Side-chain replacements in an antibody Fv against an archaeal plasmid stabilization protein

The target was a plasmid stabilization system protein from Archaeoglobaceae: MNEVLLHKRVVKFLDKLDKRRKESILKVLKSLENFPLIRADIKKIGNRTYRMRTGDLRIIFDYIKDEDKIFVKLVDFRGKVYKKM

The starting Fv, numbered sequentially along each chain: VH: DVQLQESGPSLVKPSQTLSLTCSVTGDSIKNKLNSWIRKFPGNRLEYMGYVDSDDDTYYNPSLKSRISITRDTSKNQYYLDLNSVTTEDTATYYCANGNLDYWGQGTLVTVSA VL: DIVLTQSPATLSVTPGNSVSLSCRASQSVGNYFHWYQQKSHESPRLLIKYVSERNSGIPSRFSGSGSGTDFTLSINSVETEDFGMYFCQQSYSRRVTFGGGTKLEIK

A model of the two together, with the target as the first chain:
């Protein structure tokens, strides 16, 4: 099982959500403890960096396999358009 | 759709190396985890191990001195080598994706003098 | 090793009746627990993932339940195509293990 660690910006993102949505997302993040065996939409996007998509979420994480650690770098909503442009 | 197909000899003599190929179509193995499983007579399943997207491996400790799992991403294939086989290695061998959602048809390998 | 013990070894049932298959783990596996079906001359097919989630295309007569160490696969109103072997599997550990199987056969 991997230790799942959250970047401070992920913690801040979660703290802005209502309690029910925060708890739902935390369950999804906890499931990364079982990576790479987890049954989820996950693609490798860099040397040790992966993207998970589930429901309306996009999750970017590093897998530090020598230490059995997952470092979650970003959580945002899929389909969120940068309103700039 | 993803399809997996095992190939290799159906008969191997004791003390030889059992070598199998898994050919994958419908998706690339490059960024995936790729597994081997075997089913003994009497319906016992054994997870043998995997090769990951970095060519790092995990091997079942019961096999680790005898097993090698490798891949060739240019051919979209991965391989099982099992050294120093005995009649106890007679089984149906399956390749499967990393989360074991998709399995090949399986190939029976008999180890016999 | 995490040992998965399936019972019964063989279960005879008349089509139309309902059955339950048991699997017990030697230690807690959380929800990292799955069920497979293997019919004669076929590869294993994933039925239920994460204790209770039906895989795509699996009929609703299949359901899973349990937690920790005790898990059950239920088949409501068994159909003739359901006969075959059923295996439980844990993915809590990278050393994946399977149960010994339950043979579901016509009575």
């Amino acid at each position: 099982m991997n230790e799942v660690l959250l970047h401070k910006r992920v913690v801040k993102f979660l703290d802005k959500l209502d309690k029910r949505r925060k708890e739902s997302i935390l369950k999804v993040l906890k499931s990364l403890e079982n990576f790479p065996l987890i049954r989820a939409d996950i693609k490798k996007i860099g040397n040790r960096t992966y993207r998970m998509r589930t429901g309306d979420l996009r999750i970017i994480f590093d897998y530090i396999k020598d230490e059995d650690k997952i470092f979650v770098k970003l959580v945002d909503f899929r389909g969120k358009v940068y309103k700039k442009m | 759709d993803v399809q997996l197909q095992e190939s290799g000899p159906s008969l191997v003599k004791p003390s030889q190396t059992l070598s199998l190929t898994c050919s994958v179509t419908g998706d690339s193995i490059k960024n995936k985890l790729n597994s081997w499983i075997r089913k003994f007579p009497g319906n016992r399943l054994e997870y043998m191990g995997y090769v990951d997207s970095d060519d790092d491996t995990y091997y079942n400790p019961s096999l680790k001195s005898r097993i090698s799992i490798t891949r060739d991403t240019s051919k979209n294939q991965y391989y099982l080598d099992l050294n120093s086989v005995t009649t106890e290695d007679t089984a149906t061998y399956y390749c499967a994706n990393g989360n074991l959602d998709y399995w090949g048809q399986g190939t029976l390998v008999t180890v016999s003098a | 090793d995490i040992v998965l013990t399936q019972s019964p070894a063989t279960l005879s049932v008349t089509p139309g009746n309902s059955v339950s298959l048991s699997c017990r783990a030697s230690q807690s596996v959380g929800n990292y627990f799955h069920w497979y079906q293997q019919k004669s001359h076929e590869s294993p097919r994933l039925l239920i993932k994460y204790v209770s989630e039906r895989n795509s295309g699996i009929p609703s007569r299949f359901s899973g339940s349990g937690s920790g160490t005790d898990f059950t696969l239920s088949i409501n109103s068994v159909e003739t195509e359901d006969f075959g072997m059923y295996f439980c599997q844990q993915s809590y550990s990278r050393r994946v293990t399977f149960g010994g199987g339950t043979k579901l056969e016509i009575k």

All structures and binding effects here were computed, not measured.

Trial 1 combined VH D54N with VL S93G. The aspartate had formed salt bridges with target K44 and K65, while the serine only grazed target L37. The variant's complex was predicted to be less tight than that of the running best, the starting Fv. No reliable pose emerged, but removing a negative charge beside two lysines was a plausible cost.

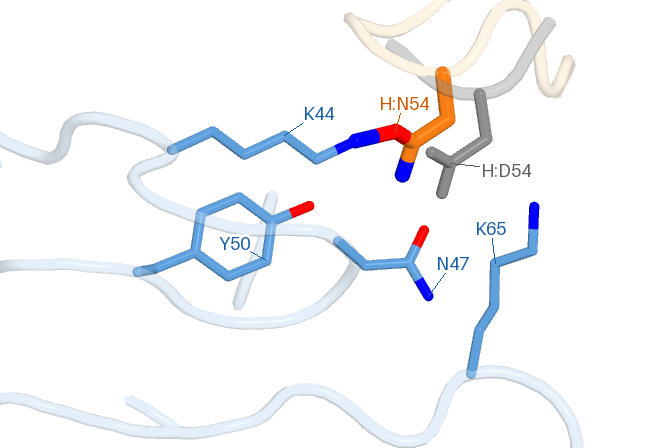
VH D54N, with the old side chain in gray, the new one in orange, and target K44, N47, Y50 and K65 in blue. Each close-up shows one of several predicted models, with close polar atoms joined by dashes; a bond that most other predictions lack is treated as absent in the text.

Trial 2 made VH D56Y and VL Y92W, replacing a salt bridge partner of target K65 and a ring resting on target M1. The expected effect on affinity was strongly detrimental. The Fv could not be placed with confidence, so either the lost charge or the added bulk might have been responsible.

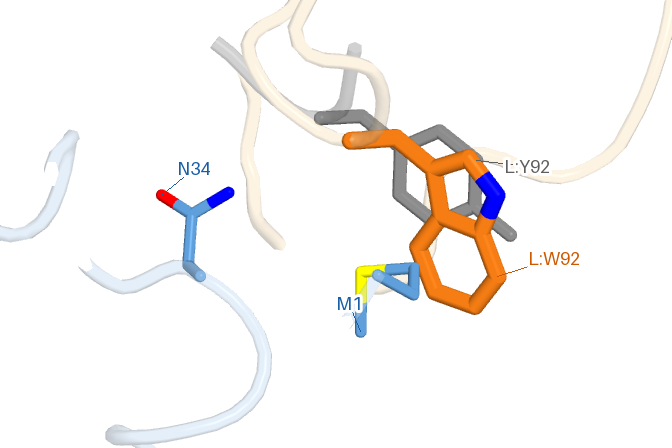
VL Y92W with target M1 and N34.

Trial 3 paired VH L33I with VH D54P. The leucine had lain against target P36, and the aspartate had bridged to target K44 and K65. The pair likely disfavored complex formation by a wide margin. There was no dependable structure to inspect. As in trial 1, the acid was gone, and proline may also have strained CDR-H2.

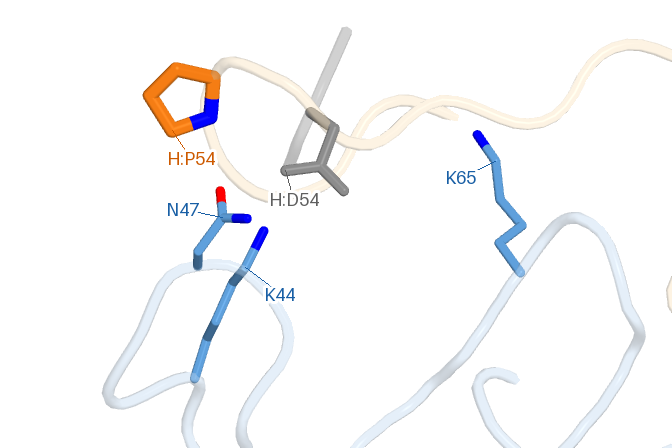
VH D54P with target K44, N47 and K65.

Trial 4 tested VH S53Q and VL Y50W. The serine had brushed target K44 and Y50, while the tyrosine lay against target R39 and hydrogen bonded to its backbone. The variant was predicted to bind the target far worse. Its pose was uncertain, though tryptophan lacks the hydroxyl that probably made that bond.

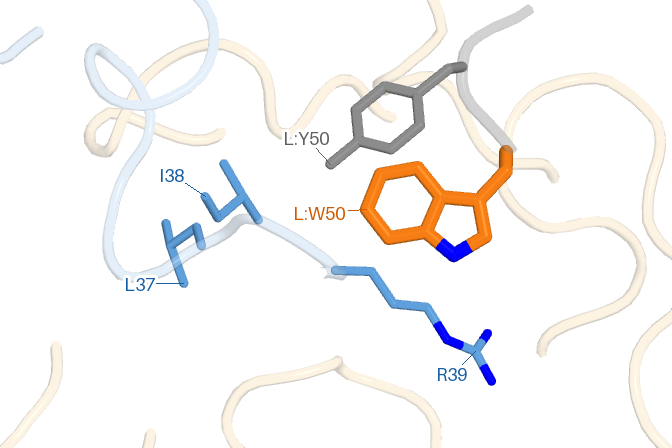
VL Y50W with target L37, I38 and R39.

Trial 5 introduced VH N31D and VH D52Y. The asparagine had rested on target K44, and the aspartate had a salt bridge to target K65. The modelled complex was tighter than that of the running best, and both replacements were carried forward. VH Y52 settled against target F35, P36 and Y50, while VH D31 only skimmed target I42, K43 and K44. VH D56 now also packed against target K65, although VH D54 lost its bridge to that lysine and VL L46 lost its packing with target R39. Covering a hydrophobic patch with an aromatic ring was a likely benefit, but neither replacement was tested alone.

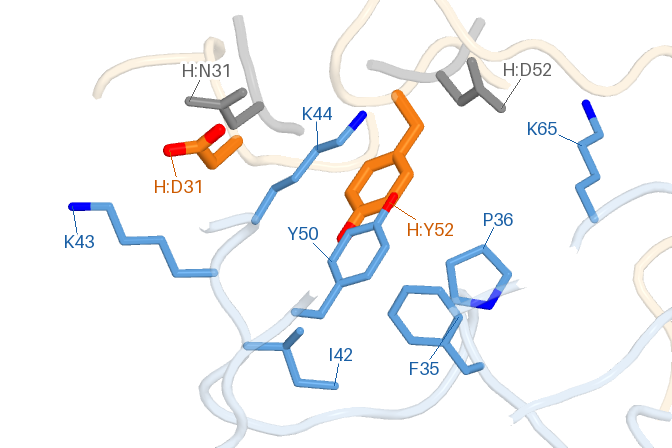
VH D52Y and VH N31D with target F35, P36, I42, K43, K44, Y50 and K65.

Trial 6 made VL Y50V and VL S91I. The tyrosine had held target R39 by packing and a hydrogen bond, and the serine's backbone had bonded to target N34. The computed effect on affinity was severely detrimental. No trustworthy pose resulted. Valine was presumably too short to stand in for tyrosine, and isoleucine may have crowded CDR-L3.

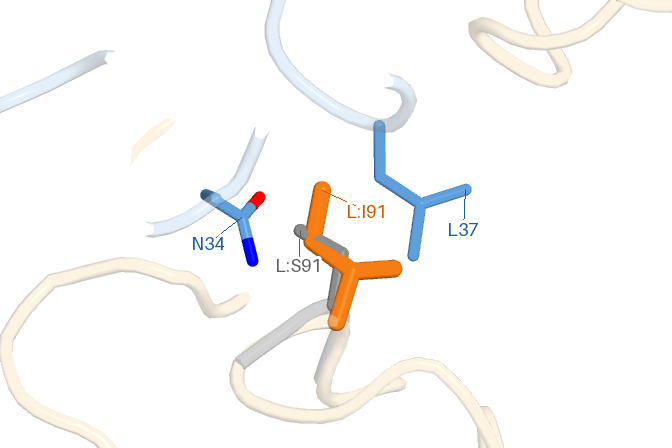
VL S91I with target N34 and L37.

Trial 7 combined VH Y52D, VH D56N and VL Y92L. The old residues had respectively covered target F35, P36 and Y50, paired with target K65, and touched target M1 and N34. Together the replacements likely disfavored complex formation heavily. The geometry was unresolved, and with three contact sites altered at once, no single cause could be picked out.

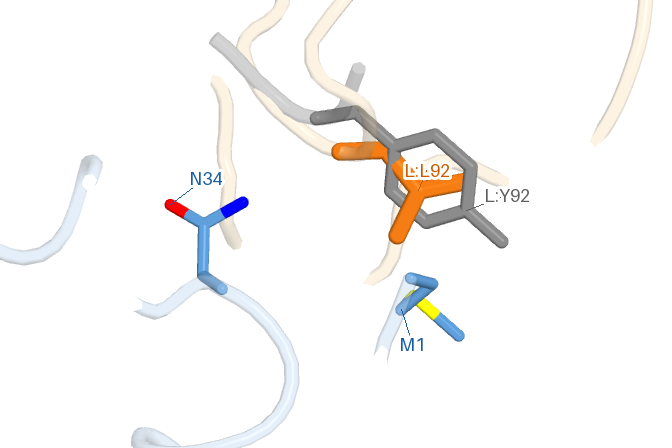
VL Y92L with target M1 and N34.

Trial 8 tested VH D31E and VL Y32R. The aspartate had lightly touched target I42, K43 and K44, while the tyrosine lay across target M1, E33 and N34 and hydrogen bonded to E33. The variant was expected to bind much worse. It had no credible pose. Arginine might seem a good match for a glutamate, but it probably could not reproduce the ring's fit.

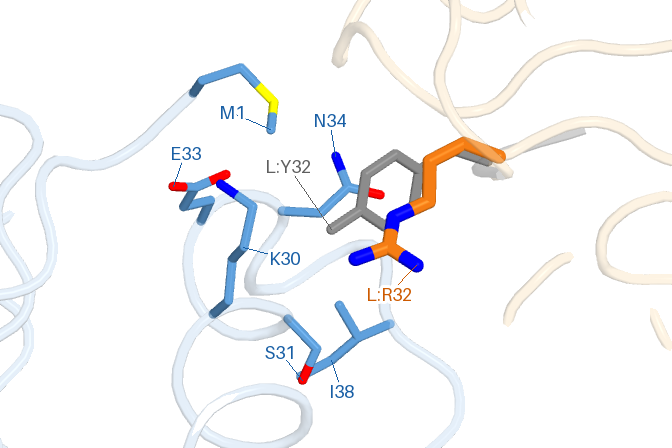
VL Y32R with target M1, K30, S31, E33, N34 and I38.

Trial 9 made VH Y52N and VL Y32E, replacing the ring on target F35, P36 and Y50 and the ring on target M1, E33 and N34. The complex was predicted to be far less tight than that of the running best. Its new contacts could not be established, but smaller polar side chains would plausibly have left both surfaces poorly covered.

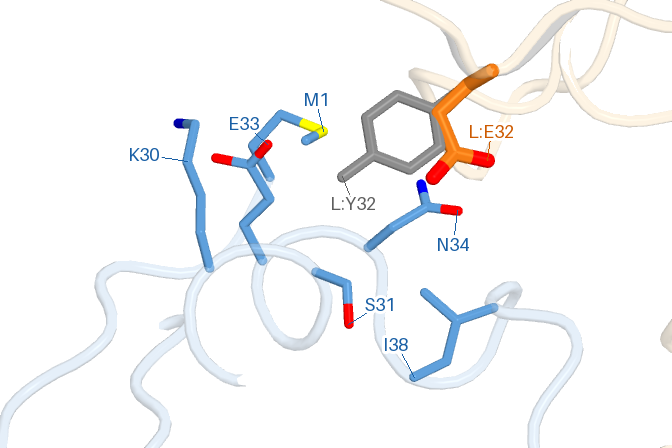
VL Y32E, laid onto the earlier design's pose, with target M1, K30, S31, E33, N34 and I38.

Trial 10 paired VH Y58F with VH D101Y. The tyrosine had no consistent target contact, and the aspartate, originally bridged to target R39, only grazed it in the running best. The predicted effect on affinity was beneficial, and both replacements were carried forward. VH Y101 lay against target R39, VH D31 gained a hydrogen bond to the backbone of target K44, and VH F58 still made no steady contact. Ring packing on the arginine may have helped, though an indirect contribution from VH F58 remained possible.

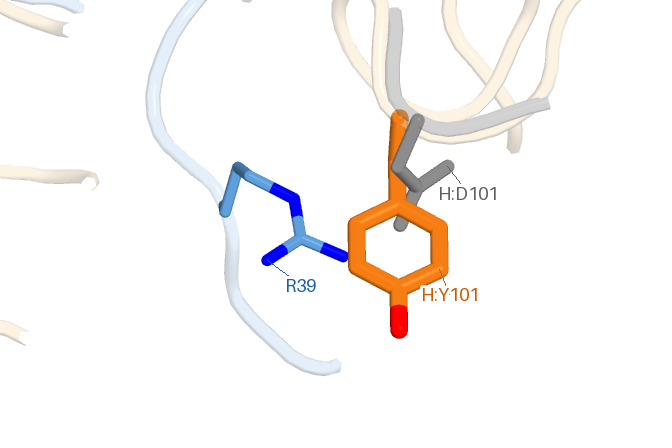
VH D101Y with target R39.

Trial 11 introduced VH N99P and VL Y92S. The asparagine had touched target L37 and R39 and hydrogen bonded to the L37 backbone, while the tyrosine rested on target M1. The pair likely left complex formation about unchanged, so the running best stayed. Proline fitted against target L37, I38 and R39, and serine just reached target M1 and N34. The new packing may have offset the lost hydrogen bond and ring contact.

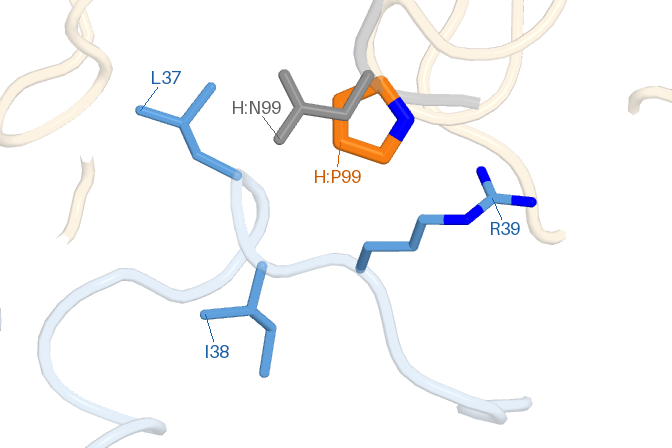
VH N99P with target L37, I38 and R39.

Trial 12 repeated VH N99P and VL Y92S and added VH Y101D, replacing the ring that lay on target R39. The variant was predicted to bind the target better and became the running best. VH D101 both packed against target R39 and formed a salt bridge with it. VH P99 touched target L37 and R39, bonding to the arginine through its own backbone, and VL K49 also closed on that arginine. VL S92 remained marginal. Only the aspartate distinguished this variant from trial 11, suggesting that, alongside these two replacements, charge pairing suited target R39 better than a ring did.

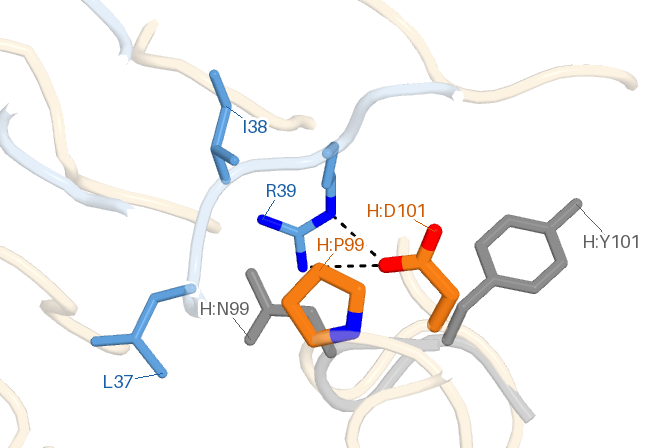
VH N99P and VH Y101D with target L37, I38 and R39.

Trial 13 made VH L33K and the framework replacement VL K49T, at residues that had leaned on target P36 and R39 respectively. The computed complex was much less tight than that of the running best. No clear pose was found. A charge beside the nonpolar proline could have been costly, as could a shorter side chain beside the arginine.

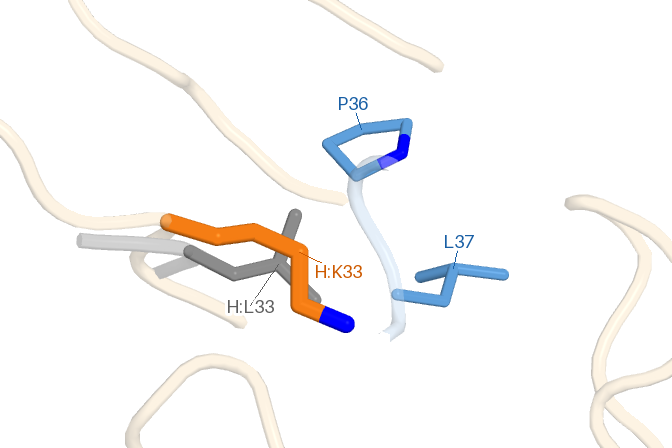
VH L33K with target P36 and L37.

Trial 14 combined VH L33F, VH L100T and VL H34Y. VH L33 had touched target P36, VH L100 had skimmed target R39, and the histidine had hydrogen bonded to that arginine. The expected effect on affinity was strongly detrimental. Yet phenylalanine reached target P36 and L37, threonine and tyrosine both hydrogen bonded to target R39, and tyrosine packed against it too. The contacts did not explain the loss.

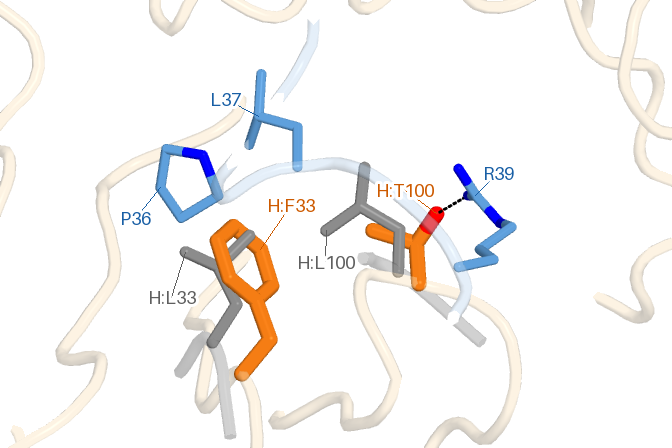
VH L33F and VH L100T with target P36, L37 and R39.

Trial 15 tested VH S53P, VH D101L and VL Y32A. The serine had brushed target K44 and Y50, the aspartate had paired with target R39, and the tyrosine had covered target M1, E33 and N34. This set likely disfavored complex formation greatly. Proline stayed peripheral, leucine found no steady partner, and alanine scarcely reached target N34. The hydrogen bonds from VH D31 to target K44 and from VL S91 to target N34 disappeared, although VL R94 gained contact with target L37. Losing both the salt bridge and the ring probably outweighed that gain.

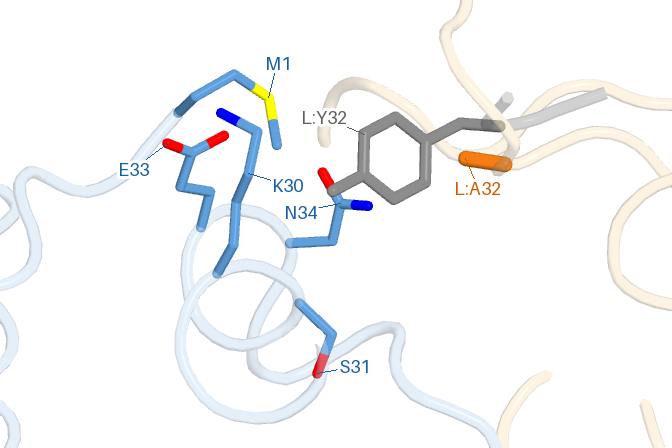
VL Y32A with target M1, K30, S31, E33 and N34.

Trial 16 made VH P99Q and VL Y32K, replacing the proline on target L37 and R39 and the tyrosine on target M1, E33 and N34. The variant was predicted to bind far worse. Glutamine kept the contacts with target R39 and bonded to the backbone of target I38, but left L37. Lysine touched only target N34, forming no bridge to E33. VH D31 also lost its bond to target K44, and VH D101 its packing against target R39. Reduced packing was a likely cause.

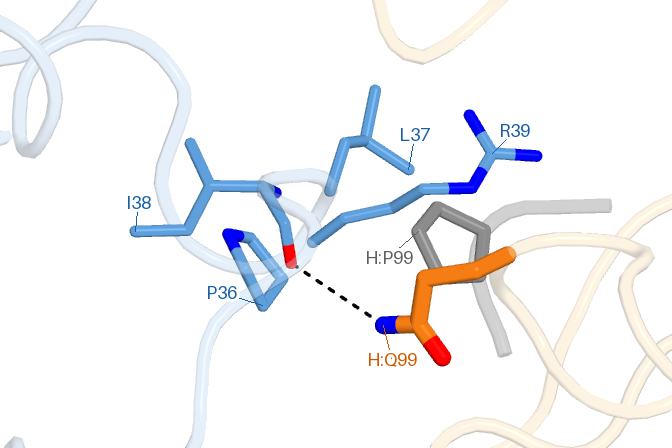
VH P99Q with target P36, L37, I38 and R39.

Trial 17 paired VL Y32F with VL S92T. The tyrosine had covered target M1, E33 and N34 and hydrogen bonded to E33, while the serine grazed target M1 and N34. The modelled complex was less tight than that of the running best. Phenylalanine kept target M1 and N34 but lost E33, and threonine stayed as marginal as serine. That pointed to a role for the tyrosine hydroxyl, although the replacements were not separated.

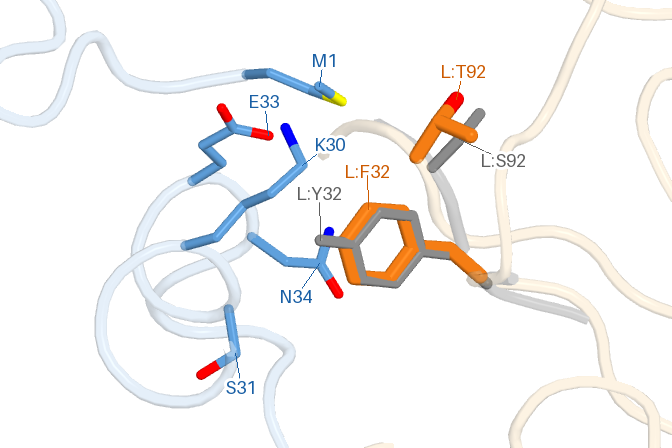
VL Y32F and VL S92T with target M1, K30, S31, E33 and N34.

The overall best came from trial 12 and differed from the start by VH N31D, D52Y, Y58F and N99P, plus VL Y92S. It was predicted to bind far better than the starting Fv, with a confidently modelled interface.

Its sequence: VH: DVQLQESGPSLVKPSQTLSLTCSVTGDSIKDKLNSWIRKFPGNRLEYMGYVYSDDDTFYNPSLKSRISITRDTSKNQYYLDLNSVTTEDTATYYCANGPLDYWGQGTLVTVSA VL: DIVLTQSPATLSVTPGNSVSLSCRASQSVGNYFHWYQQKSHESPRLLIKYVSERNSGIPSRFSGSGSGTDFTLSINSVETEDFGMYFCQQSSSRRVTFGGGTKLEIK

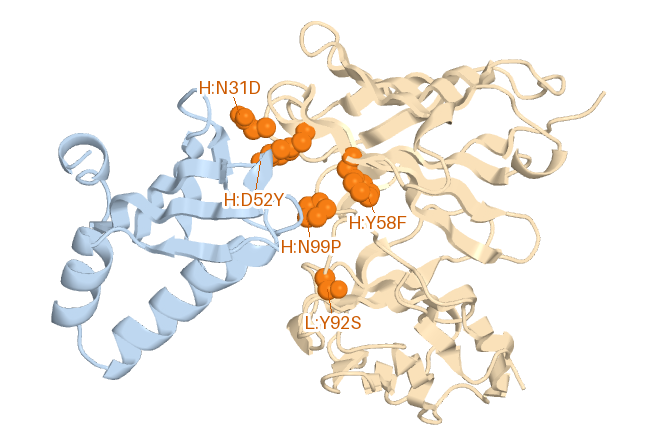
The final complex, with the target in pale blue, the Fv in pale orange and the side chains that differ from the start as orange spheres.

The predictions favored a binder that enclosed target R39, with an acid at VH 101, hydrogen bonds from VL H34, Y36 and Y50, and packing from VH P99 and VL K49. They favored a ring at VH 52 over target F35 and P36, with VH L33 and Y50 also against that proline. The target's lysines were best met by aspartates: VH D31 at target K43 and the K44 backbone, VH D54 at target K44, and VH D56 at target K65. At VL 32, tyrosine offered both a ring for target M1 and N34 and a hydrogen bond to target E33, with the VL S91 backbone holding target N34 nearby.

Because replacements always came in groups, the things to avoid were inferences: removing the acid at VH 54 or 56, shrinking VH Y52, or replacing VH L33, VL Y32 or VL Y50. The predictions favored keeping those side chains even over close chemical relatives, and extra contacts alone did not ensure better predicted binding.